# Designing a minibinder against transcription elongation factor GreA

The target is transcription elongation factor GreA from the Microgenomates group.

Target sequence: MDEKVFLTSEGFKKNEEEAETLRKVTRPQVVERLVLARSQGDLSENNEYAAARDQLAFLDGRLEELEDLISRAKIVDKSHGSCGCVGFGCRVTVNNGNADSVFHIVGDWEANPSEKKVSYSSPLGQALLGKKVGEEVNFEAPAGKILYKIINID

Starting binder sequence: SRGRRVLLFFFRLMREYRIPYTEAFDATEEIIELIKDDDVDVDELKEILEKKMGGIYEEFVEEFIEEVEQ

Backbone model:
Amino acid sequence: MDEKVFLTSEGFKKNEEEAETLRKVTRPQVVERLVLARSQGDLSENNEYAAARDQLAFLDGRLEELEDLISRAKIVDKSHGSCGCVGFGCRVTVNNGNADSVFHIVGDWEANPSEKKVSYSSPLGQALLGKKVGEEVNFEAPAGKILYKIINID
Amino acid sequence: SRGRRVLLFFFRLMREYRIPYTEAFDATEEIIELIKDDDVDVDELKEILEKKMGGIYEEFVEEFIEEVEQ
């Protein structure tokens, strides 16, 4: 199924750069190590050679995934900041009554909780989409309800 | 081997967390050096991951180490 993948322009560029780096820099380095490991003739070389082969196989799989992602990508630029509401690609500052947090609304493939990148299709993303500064959003997390107040939309 | 299984799990978990390979390349290289004698020192492995991937990928690091310690 050739489903389109929504990416921010930043996300698309990042994935393009990753693929280019893997193709031009990383893969040759791994191949060189594999060749060197093959030229050695002791027991520790067997483990090193096997690891280099596993590394190359994984790298080639990742490169294939990136190229497939890029081929299916639909770039959605930061939309509708002019209407003053949360849209795809926006950075939303919220307050939970205790602290401020900044969420970046991104595509499914860009989602990363550690970087506060929230998928537009996730429960939190859906709850934030369309909201304006000053609005409150109830989000039901596994640990309980969290009340977010939208402070800023960039 | 045990080392190979650790490496393959590292790769599988990286894929699940969608960690860019270039951001994990240095950690991968150090793990490969660590496991080449097929004696996996979990404390050293933890040190590598926290140094190279901690802070940004903390949840990934915790999950990986928990599995290896089993």
């Amino acid at each position: 199924m050739d489903e389109k993948v929504f990416l921010t322009s930043e996300g698309f560029k990042k994935n393009e750069e990753e693929a280019e780096t893997l193709r031009k820099v990383t893969r040759p380095q791994v191949v060189e190590r594999l060749v060197l490991a093959r030229s050695q003739g002791d027991l520790s070389e067997n483990n090193e050679y096997a690891a280099a082969r596993d590394q190359l196989a994984f790298l080639d799989g990742r490169l294939e995934e990136l190229e497939d992602l890029i081929s299916r990508a639909k770039i959605v630029d930061k939309s509708h900041g002019s209407c003053g509401c949360v849209g795809f690609g926006c950075r939303v500052t919220v307050n939970n009554g205790n602290a401020d947090s900044v969420f970046h609304i991104v595509g499914d493939w860009e989602a990363n909780p550690s970087e506060k990148k929230v998928s537009y299709s996730s429960p939190l993303g859906q709850a934030l989409l369309g909201k304006k500064v000053g609005e409150e959003v109830n989000f039901e997390a596994p640990a309980g309800k969290i009340l977010y107040k939208i402070i800023n939309i960039d | 081997s045990r080392g190979r299984r650790v490496l393959l799990f590292f790769f599988r978990l990286m894929r699940e967390y969608r960690i860019p390979y270039t951001e994990a390349f240095d950690a991968t290289e150090e793990i490969i050096e660590l496991i080449k004698d097929d004696d996996v020192d979990v404390d050293e492995l933890k040190e590598i991951l926290e140094k190279k991937m901690g802070g940004i990928y903390e949840e990934f690091v915790e999950e990986f180490i928990e599995e290896v310690e089993q």

All structures and outcomes described here are computed predictions, and none has been tested in the laboratory.

## Step 1: P20N

Replacing the binder's Pro20 with asparagine raises the predicted affinity, and this variant becomes the current lead. Position 20 lies in the loop between the binder's first two helices. Proline only grazes the target's Glu18 and Arg62, whereas asparagine rests against Glu18. A polar side chain and a less constrained backbone may suit this charged surface better.

The gain comes despite some losses. The binder's Arg4 stops packing against target Asp54, its Tyr21 leaves target Thr26, and its Thr22 gives up a backbone hydrogen bond to target Glu18.

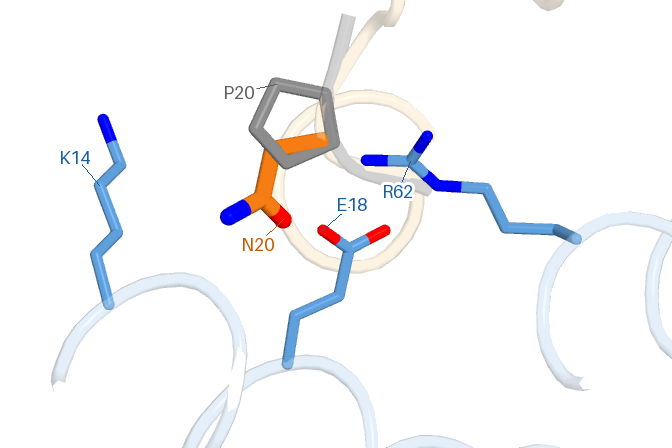
The P20N replacement near target Lys14, Glu18 and Arg62, with the old side chain in gray, the new one in orange and target residues in blue. In every panel, a dashed line is a polar contact in that particular model; the discussion ignores those that don't recur across predictions.

## Step 2: F9Y and Y21A

With F9Y and Y21A together, the design is expected to be a stronger binder, and both replacements are carried into the current lead. Position 9, in the binder's first helix, has no lasting contact with the target as either phenylalanine or tyrosine.

In the loop, the binder's Tyr21 lies against target Leu22, Phe58 and Leu59 and hydrogen bonds to target Gln55. Alanine keeps the contacts with Leu22 and Phe58, along with a backbone hydrogen bond to target Glu18, but no longer reaches Leu59 or Gln55. The binder's Ile32 also loses contact with target Ala51. A small side chain may let the loop settle more comfortably on this hydrophobic patch, but the contacts show no obvious gain, and neither replacement can be credited alone.

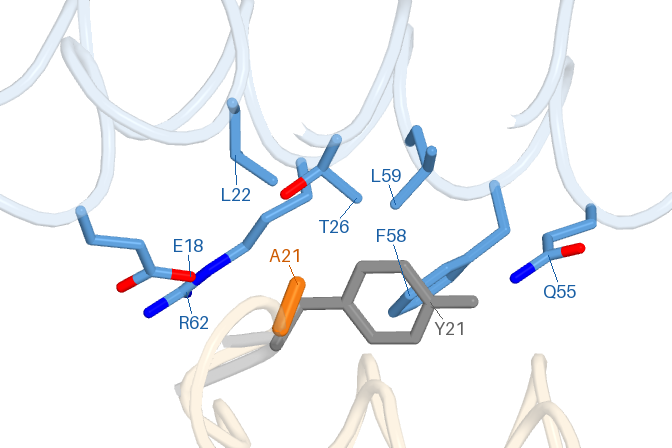
The Y21A replacement among target Glu18, Leu22, Gln55, Phe58 and Leu59.

## Step 3: E59T

E59T leaves the predicted affinity about the same and is not kept. Glu59, in the binder's fourth helix, leans on the target's Pro113. The shorter threonine loses that contact and just brushes target Ser114, which suggests that the packing against Pro113 contributes little.

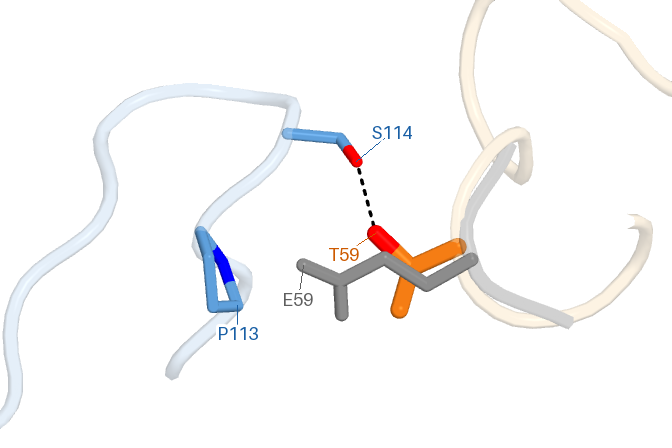
The E59T replacement beside target Pro113 and Ser114.

## Step 4: E59K

Reversing the charge at the same position with E59K is computed to be roughly neutral, so Glu59 stays. Like threonine, lysine trades the contact with target Pro113 for a faint one with Ser114. Elsewhere, the binder's Arg15 comes to rest against target Glu65. This part of the target appears indifferent to the charge that faces it.

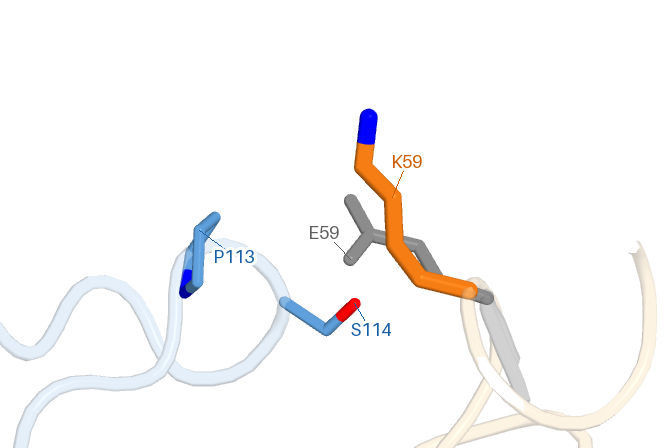
The E59K replacement beside target Pro113 and Ser114.

## Step 5: F25L

The F25L variant is expected to be a much weaker binder and is set aside. Phe25, in the binder's second helix, lays its ring against Thr26 and Val30 on a target helix. Leucine makes only glancing contact with target Thr26, Gln29 and Gln55. The binder's Glu29 also loses its hydrogen bond to Gln55, although its Arg4 regains packing against target Asp54.

Leucine is hydrophobic too, so the likely problem is size and shape: it seems unable to cover the surface that the broad ring covers.

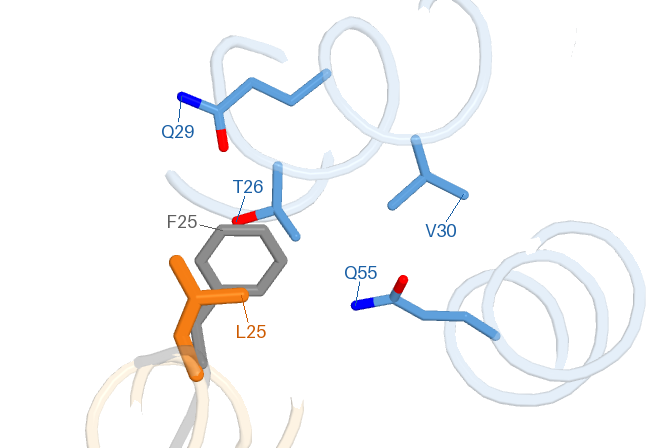
The F25L replacement with target Thr26, Gln29, Val30 and Gln55.

## Step 6: E23L and E58D

Combining E23L with E58D is computed to be strongly unfavorable, and the current lead is unchanged. In the lead, Glu23 of the binder's second helix forms a salt bridge with target Lys14, while Glu58 of its fourth helix hardly touches target Ser114.

The variant cannot be placed reliably on the target, so its contacts are unknown. Leucine cannot pair with a lysine's charge, which makes E23L the more plausible cause, but this step does not separate it from E58D.

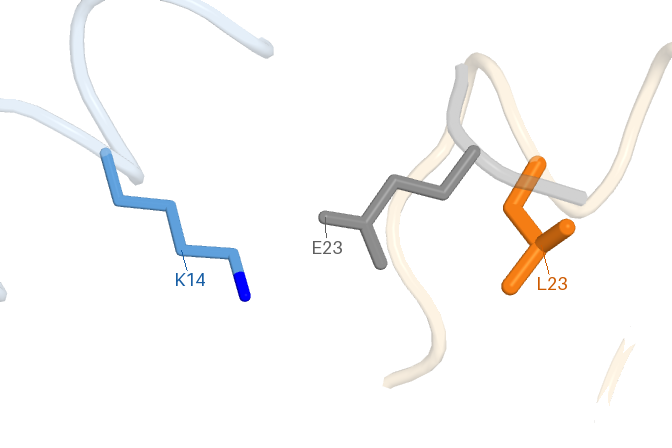
The E23L replacement near target Lys14, with the variant overlaid on the earlier design's pose.

## Step 7: L7H

Predicted affinity falls sharply with L7H, and leucine is retained. Leu7, in the binder's first helix, sits against the methyl group of target Ala51. Histidine keeps that contact and also packs against and hydrogen bonds to target Asp54.

The added contacts do not account for the result. One possibility is that burying a polar ring against alanine costs more than the hydrogen bond returns, since both partners must shed water to form it.

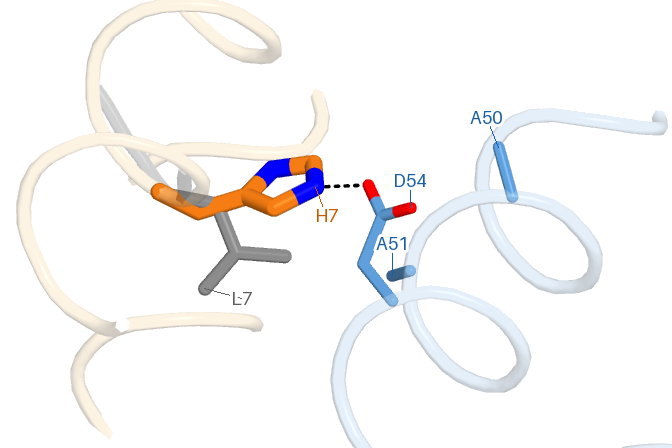
The L7H replacement next to target Ala50, Ala51 and Asp54.

## Step 8: N20F and T28I

N20F with T28I gives a far lower predicted affinity, and neither is adopted. In the current lead, the binder's Asn20 rests on target Glu18, and Thr28 in its second helix only skims target Gln55. Both replacements put a larger, nonpolar side chain opposite a polar target residue.

No dependable binding pose emerges. Crowding or the burial of polar groups could be responsible, at either position or both.

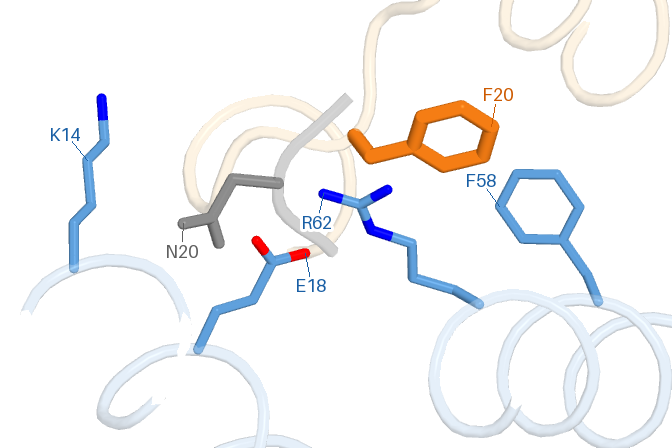
The N20F replacement with target Lys14, Glu18, Phe58 and Arg62.

## Step 9: F25Y and I32S

The design carrying F25Y and I32S is expected to be a far weaker binder and is dropped. Both positions lie on the binder's second helix, where Phe25 covers target Thr26 and Val30 and Ile32 packs against target Gln55.

The variant's position on the target is uncertain. Tyrosine may bring a hydroxyl group into a place that has no use for one, and serine removes most of isoleucine's nonpolar bulk. Either could loosen the helix's hold, so tyrosine itself is not ruled out.

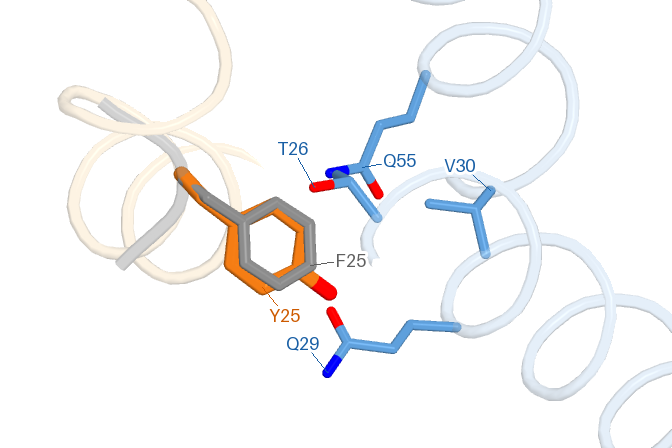
The F25Y replacement with target Thr26, Gln29, Val30 and Gln55.

## Step 10: F11M and N20G

Making F11M and N20G together is computed to be highly unfavorable, so the current lead stands. Phe11, in the binder's first helix, spans Asp54, Gln55 and Phe58 on one target helix. Methionine is nonpolar but lacks a rigid, flat face. Glycine removes the side chain that rests on target Glu18 and makes the loop more flexible.

Both changes could make the interface less well defined, but the variant has no trustworthy pose from which to judge them.

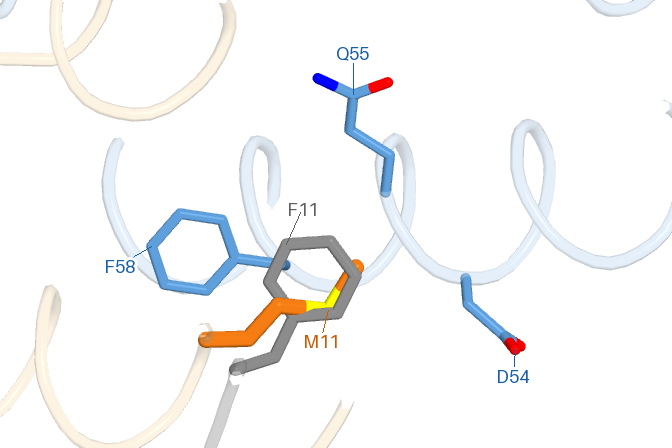
The F11M replacement near target Asp54, Gln55 and Phe58, with the variant overlaid on the earlier design's pose.

## Step 11: R4W

R4W lowers the predicted affinity by a large margin and is not carried forward. Arg4, near the start of the binder's first helix, forms a salt bridge with target Asp54, although it also lies close to the like-charged target Arg53. Tryptophan spreads across target Asn47, Ala50, Ala51 and Asp54 but cannot form the salt bridge. Meanwhile, the binder's Leu8 loses contact with Asp54, and its Thr22 with target Glu18.

The charge pair seems to be worth more than the added surface, and the bulky ring may also shift the binder.

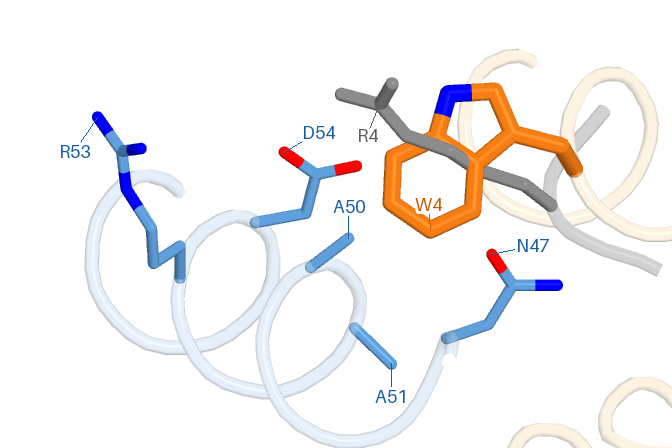
The R4W replacement with target Asn47, Ala50, Ala51, Arg53 and Asp54.

## Step 12: T22S and K36I

With T22S and K36I, predicted affinity hardly moves, and the pair is not kept. These positions lie at opposite ends of the binder's second helix. Its Thr22 touches target Glu18, Thr21 and Leu22, of which the smaller serine retains only Thr21.

The binder's Lys36 packs against target Glu48 and forms a salt bridge with it. Isoleucine loses the salt bridge but packs against both Asn47 and Glu48, and the backbone hydrogen bond to Asn47 survives. The new packing may offset the losses, or the lost contacts may matter little.

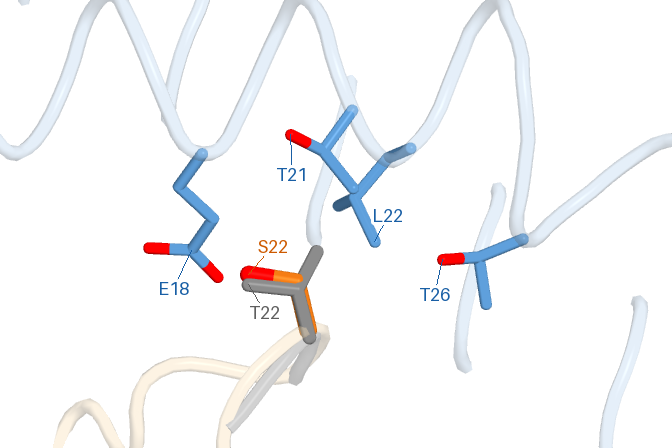
The T22S replacement with target Glu18, Thr21, Leu22 and Thr26.

## Step 13: K36M and E59Q

K36M with E59Q is expected to bind about as well as the current lead, which remains in place. Methionine packs against target Asn47 and Ala51, giving up both the salt bridge to Glu48 and the backbone hydrogen bond to Asn47. Glutamine makes only light contact with target Pro113 and Ser114, and the binder's Arg15 again meets target Glu65.

As in the previous step, the salt bridge at position 36 appears dispensable when nonpolar packing takes its place.

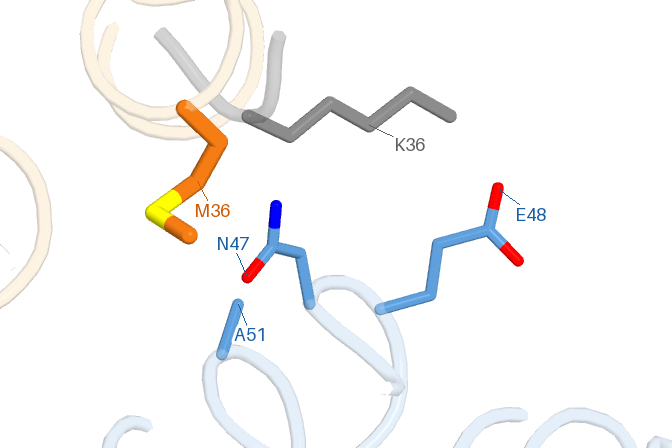
The K36M replacement with target Asn47, Glu48 and Ala51.

## Step 14: R18N and E58S

The pair R18N and E58S is computed to make little difference and is not adopted. Arg18, in the binder's loop, lies against target Trp109. Asparagine preserves that contact and adds hydrogen bonds to the Trp109 backbone and to target Arg62. Serine at binder position 58 turns a faint contact with target Ser114 into a hydrogen bond.

These bonds bring no net predicted gain, perhaps because they only replace bonds that the same groups would make with water.

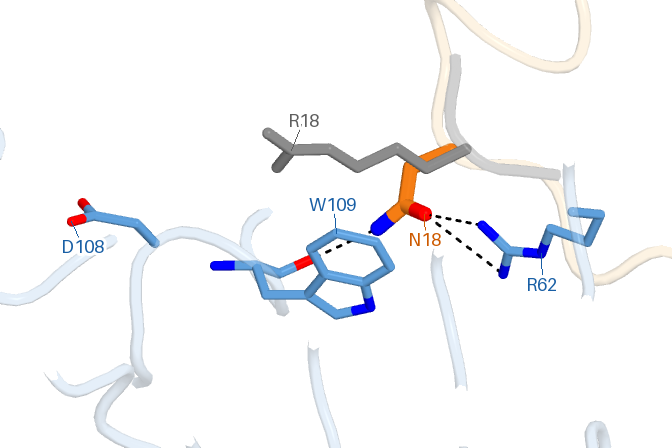
The R18N replacement with target Arg62, Asp108 and Trp109.

## Step 15: E29Q

Predicted affinity is essentially unchanged by E29Q, and glutamate stays. Glu29, in the binder's second helix, forms a salt bridge with target Arg33 and a hydrogen bond with target Gln55. Glutamine has nearly the same shape and keeps the hydrogen bond while losing the salt bridge. The charge therefore seems unnecessary here, though the bond to Gln55 may still matter.

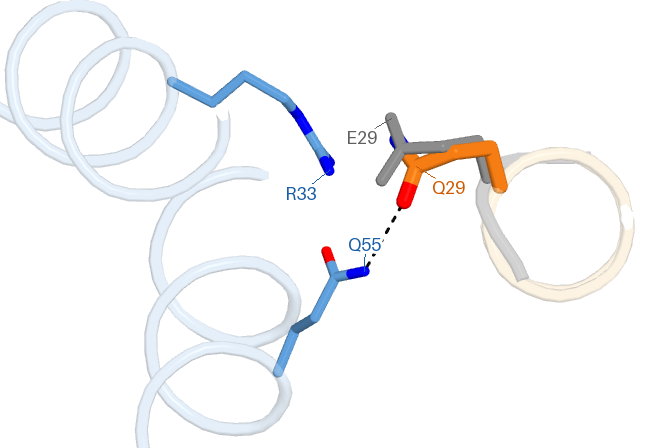
The E29Q replacement with target Arg33 and Gln55.

## Step 16: E58Q

E58Q is computed to be about neutral, leaving the current lead as it is. At this position in the binder's fourth helix, glutamine brushes target Ser114 just as glutamate does, and the binder's Arg15 once more picks up target Glu65. That position 58 tolerates the loss of its charge adds to the suspicion that E23L drives the result in step 6, without proving it.

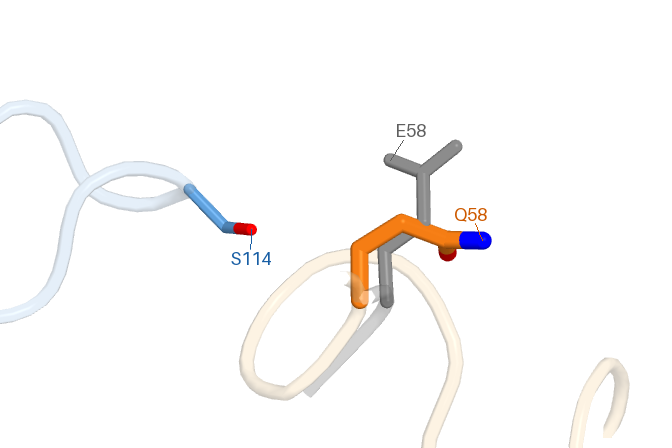
The E58Q replacement beside target Ser114.

## Step 17: F11H and E23Y

Together, F11H and E23Y give what is expected to be a much weaker binder, and both are discarded. Histidine puts a smaller, polar ring where the binder's Phe11 meets target Asp54, Gln55 and Phe58. Tyrosine removes the negative charge that pairs with target Lys14.

The prediction does not settle on a credible complex. Each position also features in an earlier pair with a similar outcome, but neither is tested alone, so their separate contributions remain unknown.

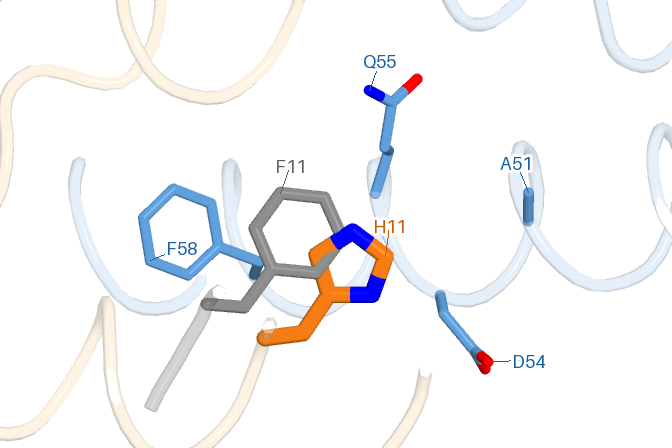
The F11H replacement with target Ala51, Asp54, Gln55 and Phe58.

## Step 18: N20P

Restoring proline with N20P lowers the predicted affinity, so Asn20 is retained. Proline here packs against target Glu18 as asparagine does, and the differences appear elsewhere. The binder's Arg4 gains packing on target Asp54, its Arg18 a hydrogen bond to the backbone of target Trp109, and its Phe25 a contact with target Gln29. However, its Glu23 loses the salt bridge to target Lys14, and its Ile56 leaves target Glu115.

The rigid proline may hold the loop in a less suitable shape. The result agrees with step 1, now with Tyr9 and Ala21 present.

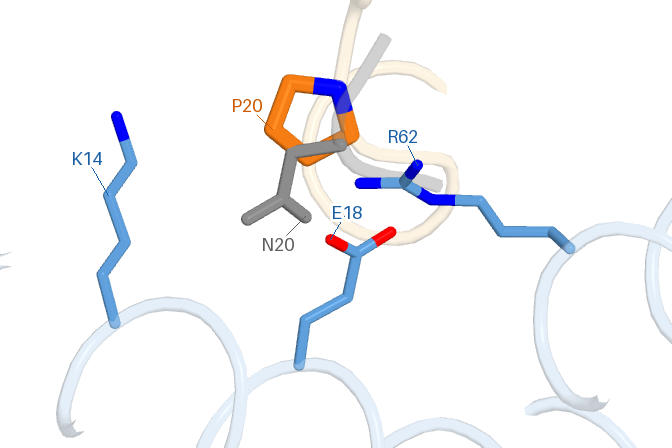
The N20P replacement with target Lys14, Glu18 and Arg62.

## The final design

The best design is the one from step 2, carrying F9Y, P20N and Y21A. Its interface is modelled with confidence, and it is expected to be a much stronger binder than the starting design.

Final binder sequence: SRGRRVLLYFFRLMREYRINATEAFDATEEIIELIKDDDVDVDELKEILEKKMGGIYEEFVEEFIEEVEQ

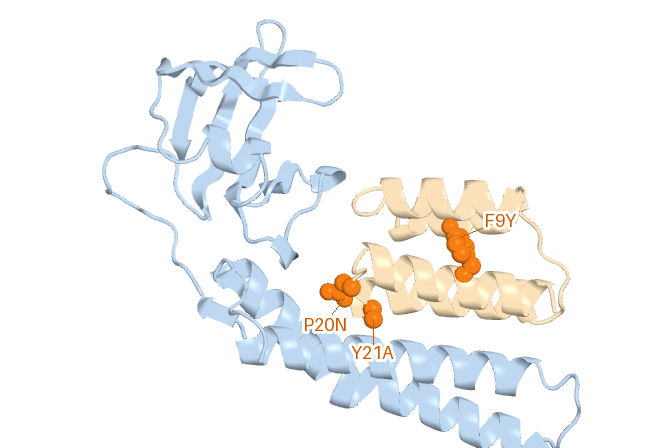
The final complex, with the target in pale blue, the binder in pale orange and the side chains that differ from the start as orange spheres.

## What the predictions favor against GreA

The predictions favor a binder that covers the target helix bearing Ala51, Asp54, Gln55 and Phe58, along with the neighboring helical surface from Glu18 to Val30. Single replacements give the clearest guidance. The binder does best with arginine at position 4 to pair with target Asp54, nonpolar leucine at 7 against target Ala51, and a phenylalanine ring at 25 over target Thr26 and Val30. In the loop, asparagine at 20 is preferred to proline beside target Glu18.

Paired replacements give more tentative support to phenylalanine at 11 against target Asp54, Gln55 and Phe58, glutamate at 23 opposite target Lys14, and isoleucine at 32 against target Gln55. A small alanine at 21 is compatible with the patch formed by target Leu22 and Phe58.

Binder positions 18, 22, 29, 36, 58 and 59 accept some variation with little predicted effect, and extra hydrogen bonds there bring no evident gain. The changes to avoid are shrinking the ring at 25, placing a polar ring at 7, trading the charge at 4 for bulk, and stiffening the loop with proline at 20.